# Fitting a nanobody to the helices of a sugar transporter subunit

A helical surface that mixes oily and charged groups sets a binder two tasks: it must cover the nonpolar patches, and it must leave the nearby charges with partners or access to water. Subunit IIA of a bacterial PTS lactose/cellobiose transporter presents such a surface, with methionines, leucines and glycines lying among glutamates, histidines and basic residues.

Target sequence: MNSPEYLEAIMGLIMYGGEAKGFASQAIRAAKEGRIDEAEQLLQDATASLNIAHKSQTQLLAKEASGESVELSLLMVHGQDHLMNALTFIDLAKEFVDLYKQIG

Starting nanobody (VHH): DVQLVESGGGLVQPGGSLRLSCAASGFDLDDYAMGWFRQAPGKEREFIGAIFWLLGRPYYAVSEKGRFTISRDNSKNTLYLQMNSLRPEDTAVYYCAAQSIWGDTWLEENIDYWGQGTLVTVSS

This is the structural model for those sequences.
Amino acid sequence: MNSPEYLEAIMGLIMYGGEAKGFASQAIRAAKEGRIDEAEQLLQDATASLNIAHKSQTQLLAKEASGESVELSLLMVHGQDHLMNALTFIDLAKEFVDLYKQIG
Amino acid sequence: DVQLVESGGGLVQPGGSLRLSCAASGFDLDDYAMGWFRQAPGKEREFIGAIFWLLGRPYYAVSEKGRFTISRDNSKNTLYLQMNSLRPEDTAVYYCAAQSIWGDTWLEENIDYWGQGTLVTVSS
């Protein structure tokens, strides 16, 4: 059974992972429209959101590394998917911003 | 026939407070996160924060500095945004939004339902 603490950590992954992707998506749009300084700030905001999401994962990893078992649920897997997708999306968004900066 | 109906927008002086409401109907809120976005003139919509309805705990955008409080009244299916210490840069159209907890992300294009928006103007 998932405790309230685990549910809150999972929802943090979903919430802040989604926010990070939102900022990264906005960064790509800003760069496409020529607003490169805004795009770079949005990428920094995306990274800040990702770091907050990552703290929830780090807490779970620290428990598992200490030998405590961490229960799996479909909702926890869904939350981890959000975190990993945001990581990749930000990396790609950085490349798109660099591309628009070079071709502008 | 899902509806999100915002109310409570208006003109307020700097330093003032305002509470926005969003009445929801036509869907099972327990499967949704409900939240607030705003759009200032010339800017993209900006995420403010959300509540996972079943859990009832609000989550705020990284940029939020504690002036805004999100809450809900489960018996009225109503989401609230309490805004305090308002500044002219808070002038925007504020939108209520709902997204399935099993959906992709809080990307603007992936939001399942939007309200009509309510204008908040902060001016002396």

All structures and changes in binding described here are computed predictions, not measurements. Numbering is sequential along each chain and follows no antibody scheme.

In the starting model, the binder's CDR2 loop lies over target residues E8 to Y16. Its CDR3 loop reaches target G18, K21 and G22, along with a second helical stretch bearing L74, L75, H78 and H82. The binder's framework also takes part, through E44, F47, Y60 and V62. Each candidate makes one or more swaps in the template, the best design so far, and is compared with it.

## L55D + I111F

L55D + I111F is predicted to be harmful. Binder L55 in CDR2 rests on target M11, while I111 in CDR3 has no steady partner. The candidate cannot be placed reliably on the target. A carboxylate beside methionine is a plausible cause, although the two swaps are not separated.

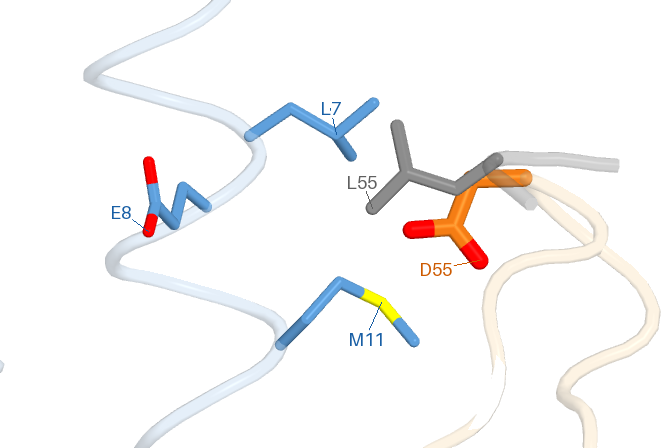
L55D near target L7, E8 and M11, with the old side chain gray, the new one orange and target residues blue. In every panel, a dashed line is a polar contact in that particular model; the text goes by what most predictions agree on, which may be fewer bonds.

## F52W + G103S + E109Q

The prediction for F52W + G103S + E109Q is harmful. In the template, F52 covers target M11, I14 and M15, the G103 backbone hydrogen-bonds to target H82, and E109 grazes target R29. No dependable complex emerges after the swaps. Tryptophan may crowd the nonpolar patch, or serine may restrict CDR3.

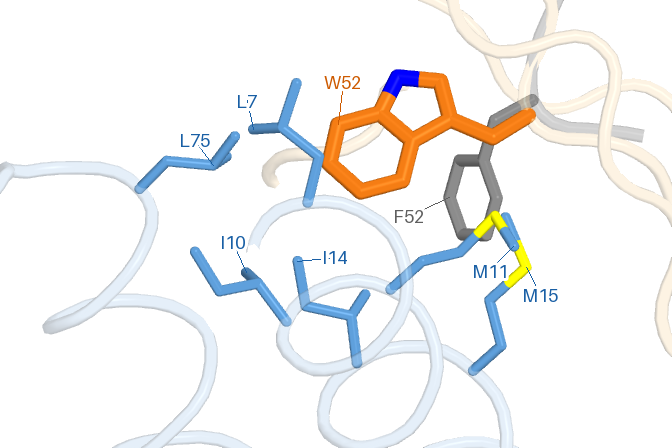
F52W among target L7, I10, M11, I14, M15 and L75.

## Y59L + D104T

Together, Y59L + D104T are expected to be harmful. Binder Y59 lies across target M11, G12, M15 and Y16 and hydrogen-bonds to the E8 backbone, while binder D104 forms a salt bridge with target K21. The new arrangement is uncertain, but leucine lacks the ring and hydroxyl, and threonine lacks the charge.

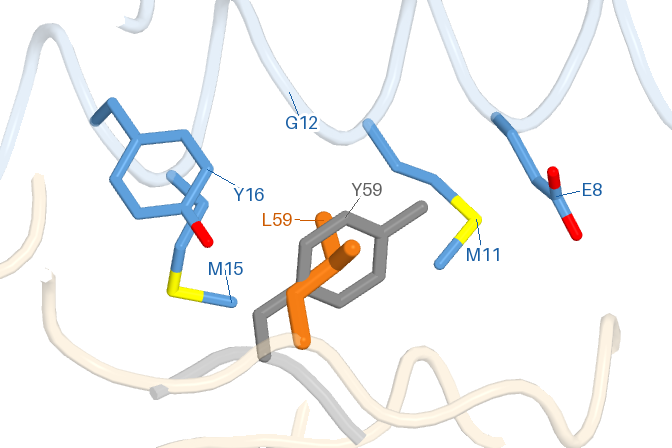
Y59L beside target E8, M11, G12, M15 and Y16.

## Y59F + G103S

Y59F + G103S is also predicted to be harmful, and its contacts cannot be assigned. Phenylalanine keeps the ring but drops the hydroxyl that probably bonds to the target E8 backbone. Serine alters the binder's loop where it meets target H82, so either swap could be responsible.

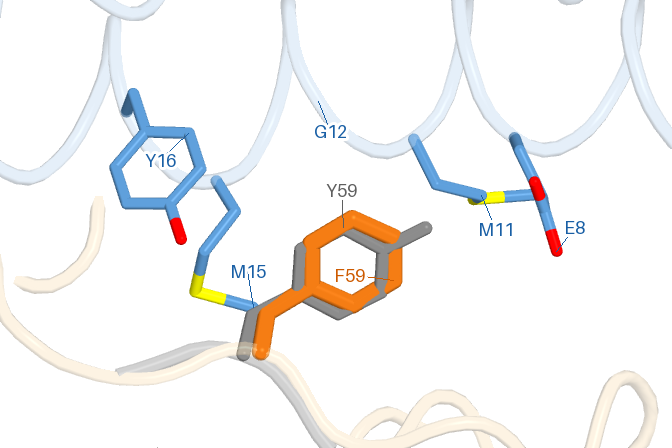
Y59F with target E8, M11, G12, M15 and Y16.

## W102S + T105E

Modelling rates W102S + T105E as harmful. Binder W102 lies against target L74, L75 and H78, and binder T105 against target G18 and K21. The candidate finds no convincing position. Serine offers little of tryptophan's nonpolar surface, and glutamate may fit poorly so near the helix, despite the neighbouring lysine.

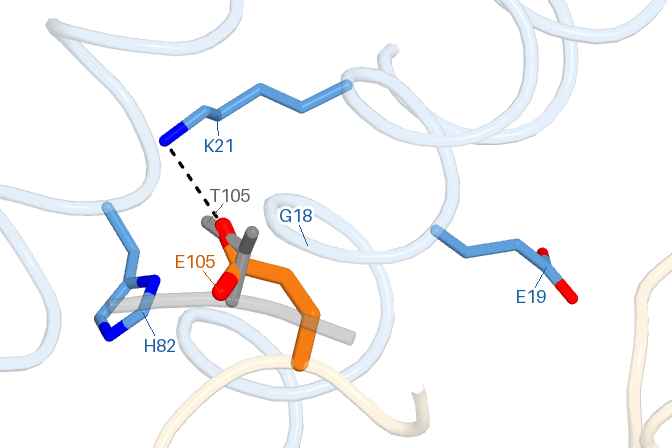
T105E near target G18, E19, K21 and H82.

## Y59M + I101E

The pair Y59M + I101E is predicted to be harmful, leaving the starting design as the template. No trustworthy placement results. Flexible methionine may be a poor substitute for the flat ring over target G12 and M15. Binder I101 bonds to target H78 through its backbone, which glutamate could retain, but the swap adds charge beside the nonpolar W102 contact.

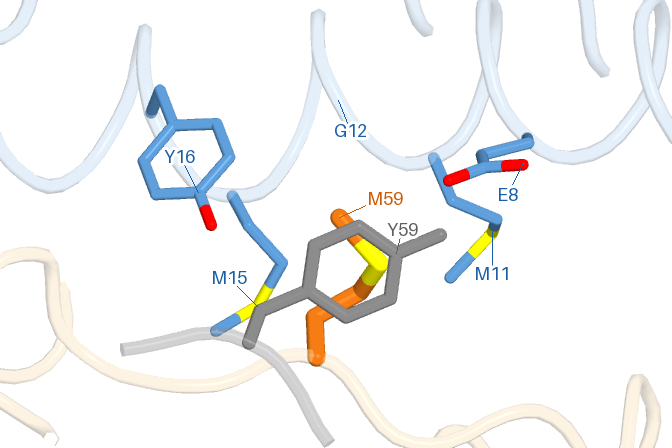
Y59M alongside target E8, M11, G12, M15 and Y16.

## L54M + T105S

L54M + T105S is predicted to be helpful, and this candidate becomes the template. Binder L54 has no steady contact, whereas M54 just reaches target M11. Binder S105 keeps threonine's contacts with target G18 and K21. Methionine may extend the nonpolar edge of CDR2, but such small differences do not clearly explain the gain.

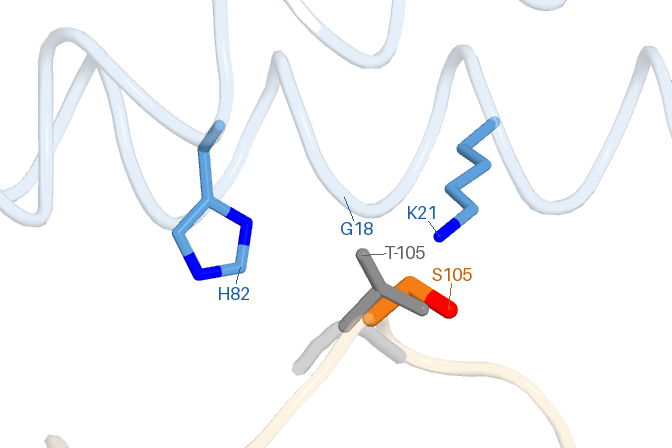
T105S near target G18, K21 and H82.

## R57K + L107T

The swaps R57K + L107T are computed to be helpful, and both are carried forward. Binder K57 preserves arginine's packing and salt bridge with target E8. Binder T107 stays on target G22 but loses leucine's contact with S25. The contacts offer no evident reason for the improvement.

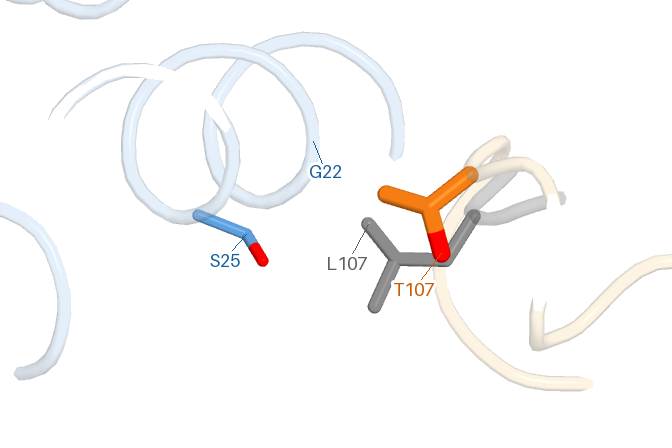
L107T beside target G22 and S25.

## S105T + T107L + N110D

S105T + T107L + N110D is predicted to be helpful and supplies the next template. The first two swaps restore starting residues. Binder position 105 shifts from target G18 and K21 to K21 and G22, and L107 reaches target Q26 as well as G22. Position 110 has no steady contact before or after.

Elsewhere, binder D104 gains packing against target K21, while binder E44 loses its packing and salt bridge with target R29, and binder F47 leaves target E19. CDR3 may be settling differently along the helix, but no single swap can take the credit.

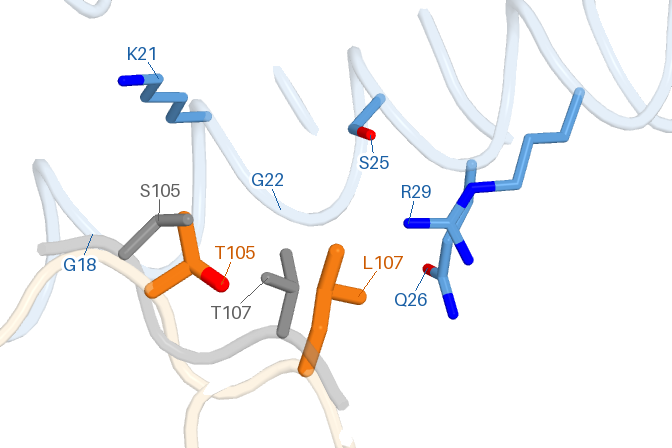
S105T + T107L along target G18, K21, G22, S25, Q26 and R29.

## I101F + E109D

I101F + E109D is expected to be very harmful. Binder F101 keeps the backbone bond to target H78 and adds contacts with M11 and L75. Binder E109, which in this template forms a salt bridge with target R29, loses it when shortened to aspartate. The ring may strain the loop, or the lost bridge may matter; added contact alone does not ensure a better design.

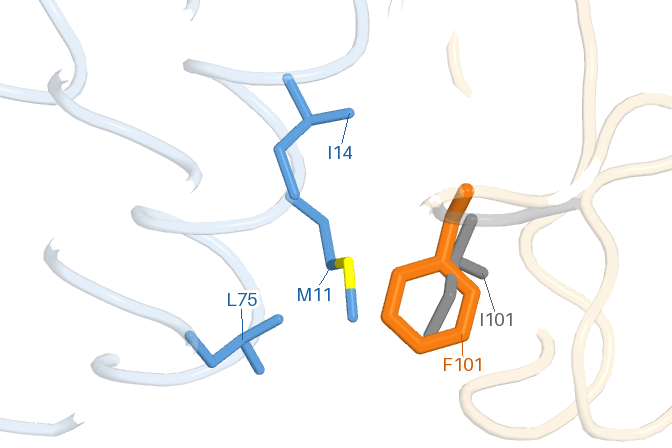
I101F near target M11, I14 and L75.

## K57Y + G103L

The prediction for K57Y + G103L is strongly harmful, with no reliable bound arrangement. Tyrosine cannot replace the salt bridge from binder K57 to target E8. Leucine adds bulk and limits backbone freedom where binder G103 bonds to target H82. Either effect could account for the loss.

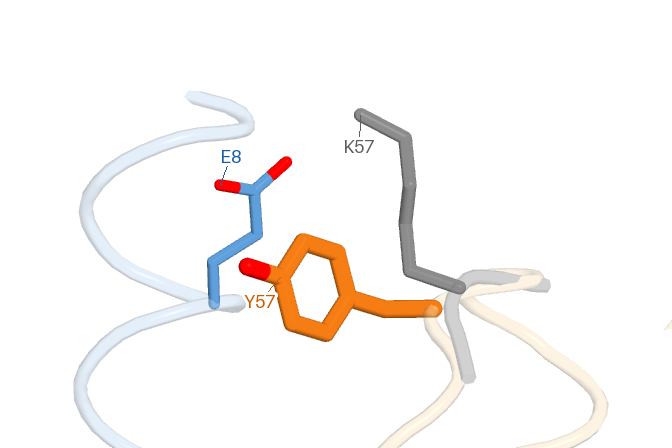
K57Y near target E8, with the variant laid onto the earlier design's pose.

## W106H + L107Q

W106H + L107Q is predicted to be very harmful. In the template, W106 hydrogen-bonds to the backbone of target M15 and leans on E19, while L107 covers target G22 and Q26. The candidate's placement is unresolved. Both replacements are more polar and probably cover this stretch of helix less well.

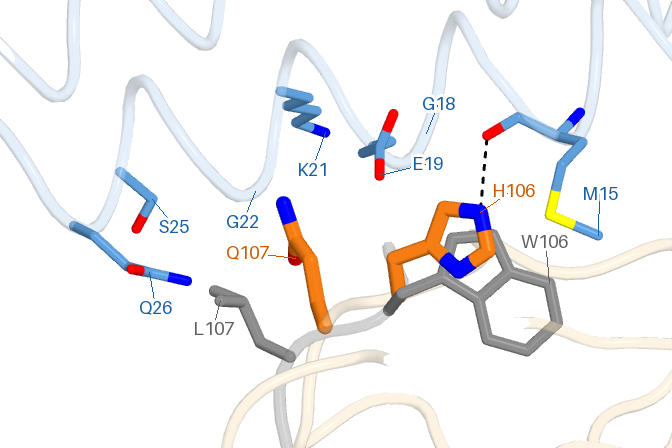
W106H + L107Q with target M15, G18, E19, K21, G22, S25 and Q26.

## F52S + L55Y

Combining F52S + L55Y is modelled as severely harmful. Binder F52 and L55 both lie on target M11, with F52 extending to I14 and M15, and L55 to L7 and E8. The new contacts cannot be read with confidence. Serine likely leaves a nonpolar gap that a bulkier residue at 55 does not fill.

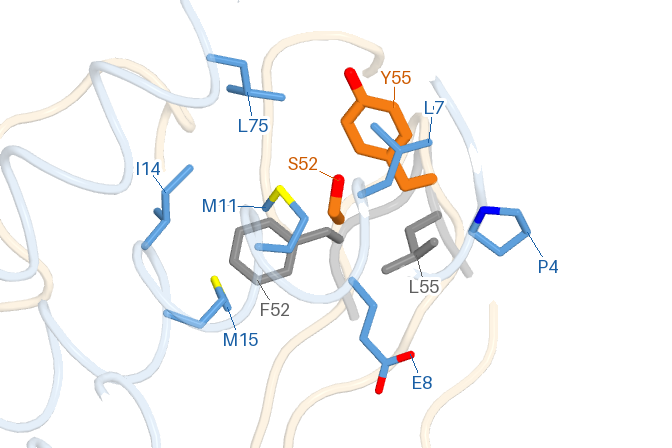
F52S + L55Y among target P4, L7, E8, M11, I14, M15 and L75.

## Y59H

On its own, Y59H is predicted to be very harmful. Histidine retains contact with target M15 and Y16 but loses M11, G12 and the hydrogen bond to the E8 backbone. Binder M54 also leaves target M11. Tyrosine appears to supply both breadth and reach, a reading consistent with the earlier candidates carrying leucine, phenylalanine or methionine here.

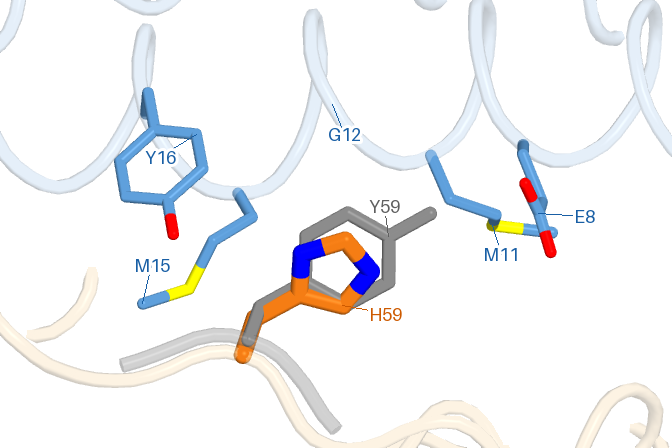
Y59H beside target E8, M11, G12, M15 and Y16.

## T105S

T105S alone is computed to be strongly harmful. Threonine rests on target K21 and G22, whereas serine only brushes G18. Binder D104 loses its packing and salt bridge with target K21, although binder E44 regains its bridge to target R29.

Threonine's methyl group may steady this part of CDR3. The same swap belongs to a favourable pair with L54M in an earlier template, so its cost either depends on the surrounding sequence or is outweighed there.

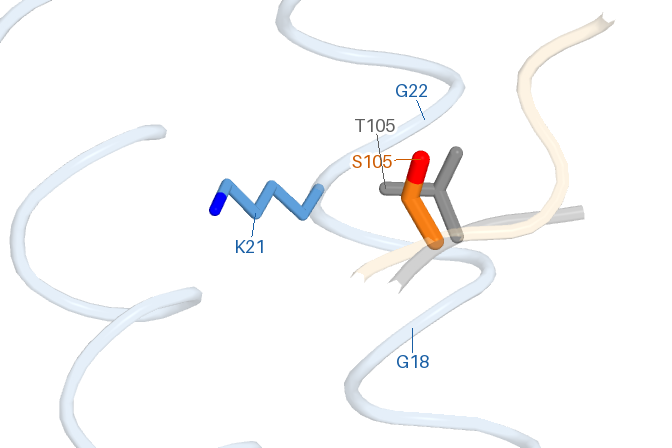
T105S beside target G18, K21 and G22.

## Q99R

Q99R is predicted to be helpful and enters the template. Glutamine at this CDR3 position has no steady target contact, while the longer arginine lightly touches target I14. No salt bridge to the target appears, and this marginal contact leaves the gain largely unexplained.

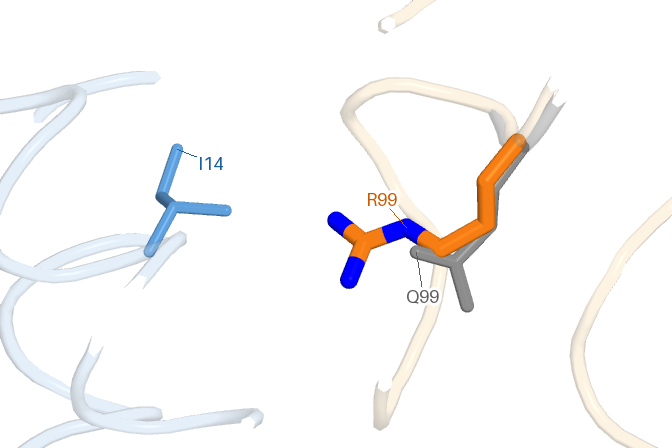
Q99R near target I14.

## G103P

The single swap G103P is expected to be very harmful. Binder G103 bonds to target H82 through its backbone, and with proline the model settles on no credible complex. Proline removes the backbone NH and constrains the chain. Since candidates with serine or leucine here also fare worse, the loop probably needs a shape that glycine adopts most easily.

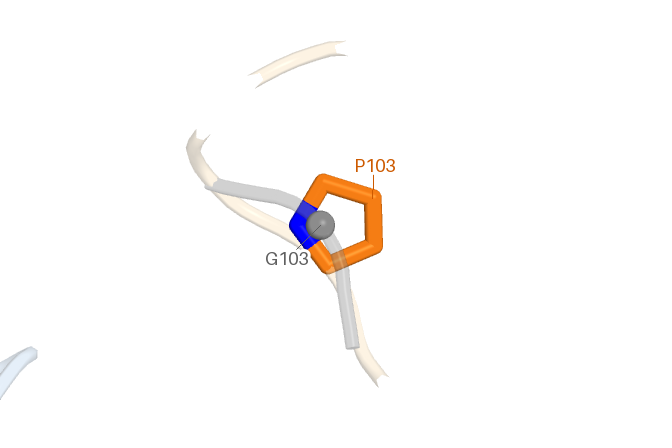
G103P, with no target residue close enough to be drawn.

## E109I

E109I is predicted to be harmless, with no real gain either, so the template keeps glutamate. Isoleucine loses the salt bridge to target R29 and makes no steady contact, but binder E44 takes up the bridge. The two glutamates seem able to substitute for each other. This casts some suspicion on I101F in the earlier I101F + E109D candidate, although no replacement bridge appears there.

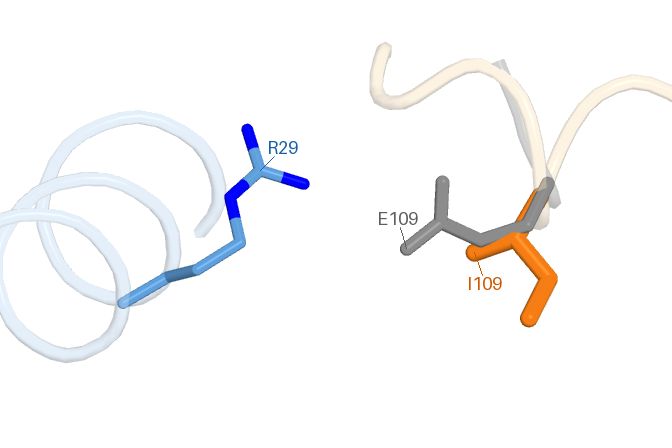
E109I near target R29.

## M54G + D104F

M54G + D104F is predicted to be very harmful, and the template stands. Glycine gives up binder M54's contact with target M11. Binder F104 loses aspartate's packing and salt bridge with target K21 and merely skims G18 and H82. Both losses plausibly contribute.

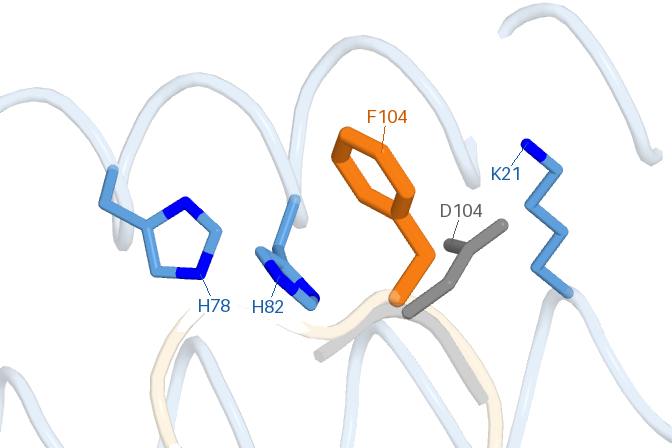
D104F among target K21, H78 and H82.

## The resulting design

The best design carries L54M + R57K + Q99R + N110D. It is predicted to bind far better than the start, and its interface is modelled with confidence.

Final sequence: DVQLVESGGGLVQPGGSLRLSCAASGFDLDDYAMGWFRQAPGKEREFIGAIFWMLGKPYYAVSEKGRFTISRDNSKNTLYLQMNSLRPEDTAVYYCAARSIWGDTWLEEDIDYWGQGTLVTVSS

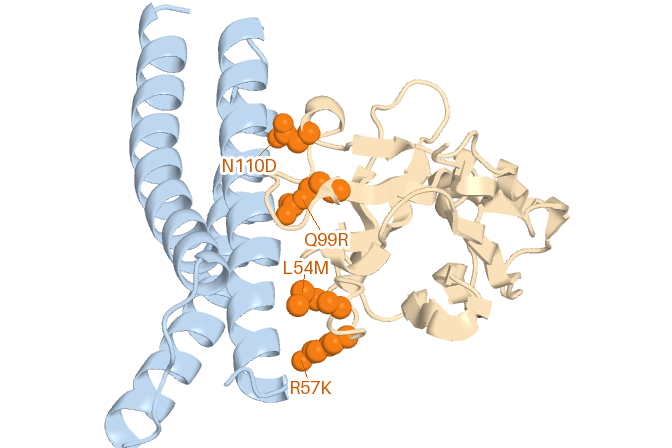
The whole final complex, with the target pale blue, the binder pale orange and side chains that differ from the start as orange spheres.

## What this target wants from a binder

The predictions favor nonpolar cover over target M11 and M15, supplied by binder F47, F52, M54 and L55. They favor tyrosine at 59, which both spans this patch and bonds to the target backbone. Framework Y60 and V62 extend the interface with backbone hydrogen bonds to target Y16 and E19.

In CDR3, the favored pattern is I101 and a flexible G103 presenting their backbones to target H78 and H82, with W102 on target L74 and L75. Branched T105, broad W106 and nonpolar L107 follow the target helix from M15 to Q26. Arginine at 99 is favored for unclear reasons, and the effect of D110 is never isolated.

The preferred designs also pair charges: a positive residue at 57 with target E8, aspartate at 104 with target K21, and a glutamate at 109 or 44 with target R29. The clearest swaps to avoid, each tested alone, are Y59H, G103P and, in the later template, T105S. Combined swaps also argue against small or charged residues on the methionine patch, replacing the tryptophans at 102 and 106, and adding aromatic bulk at 101 or 104.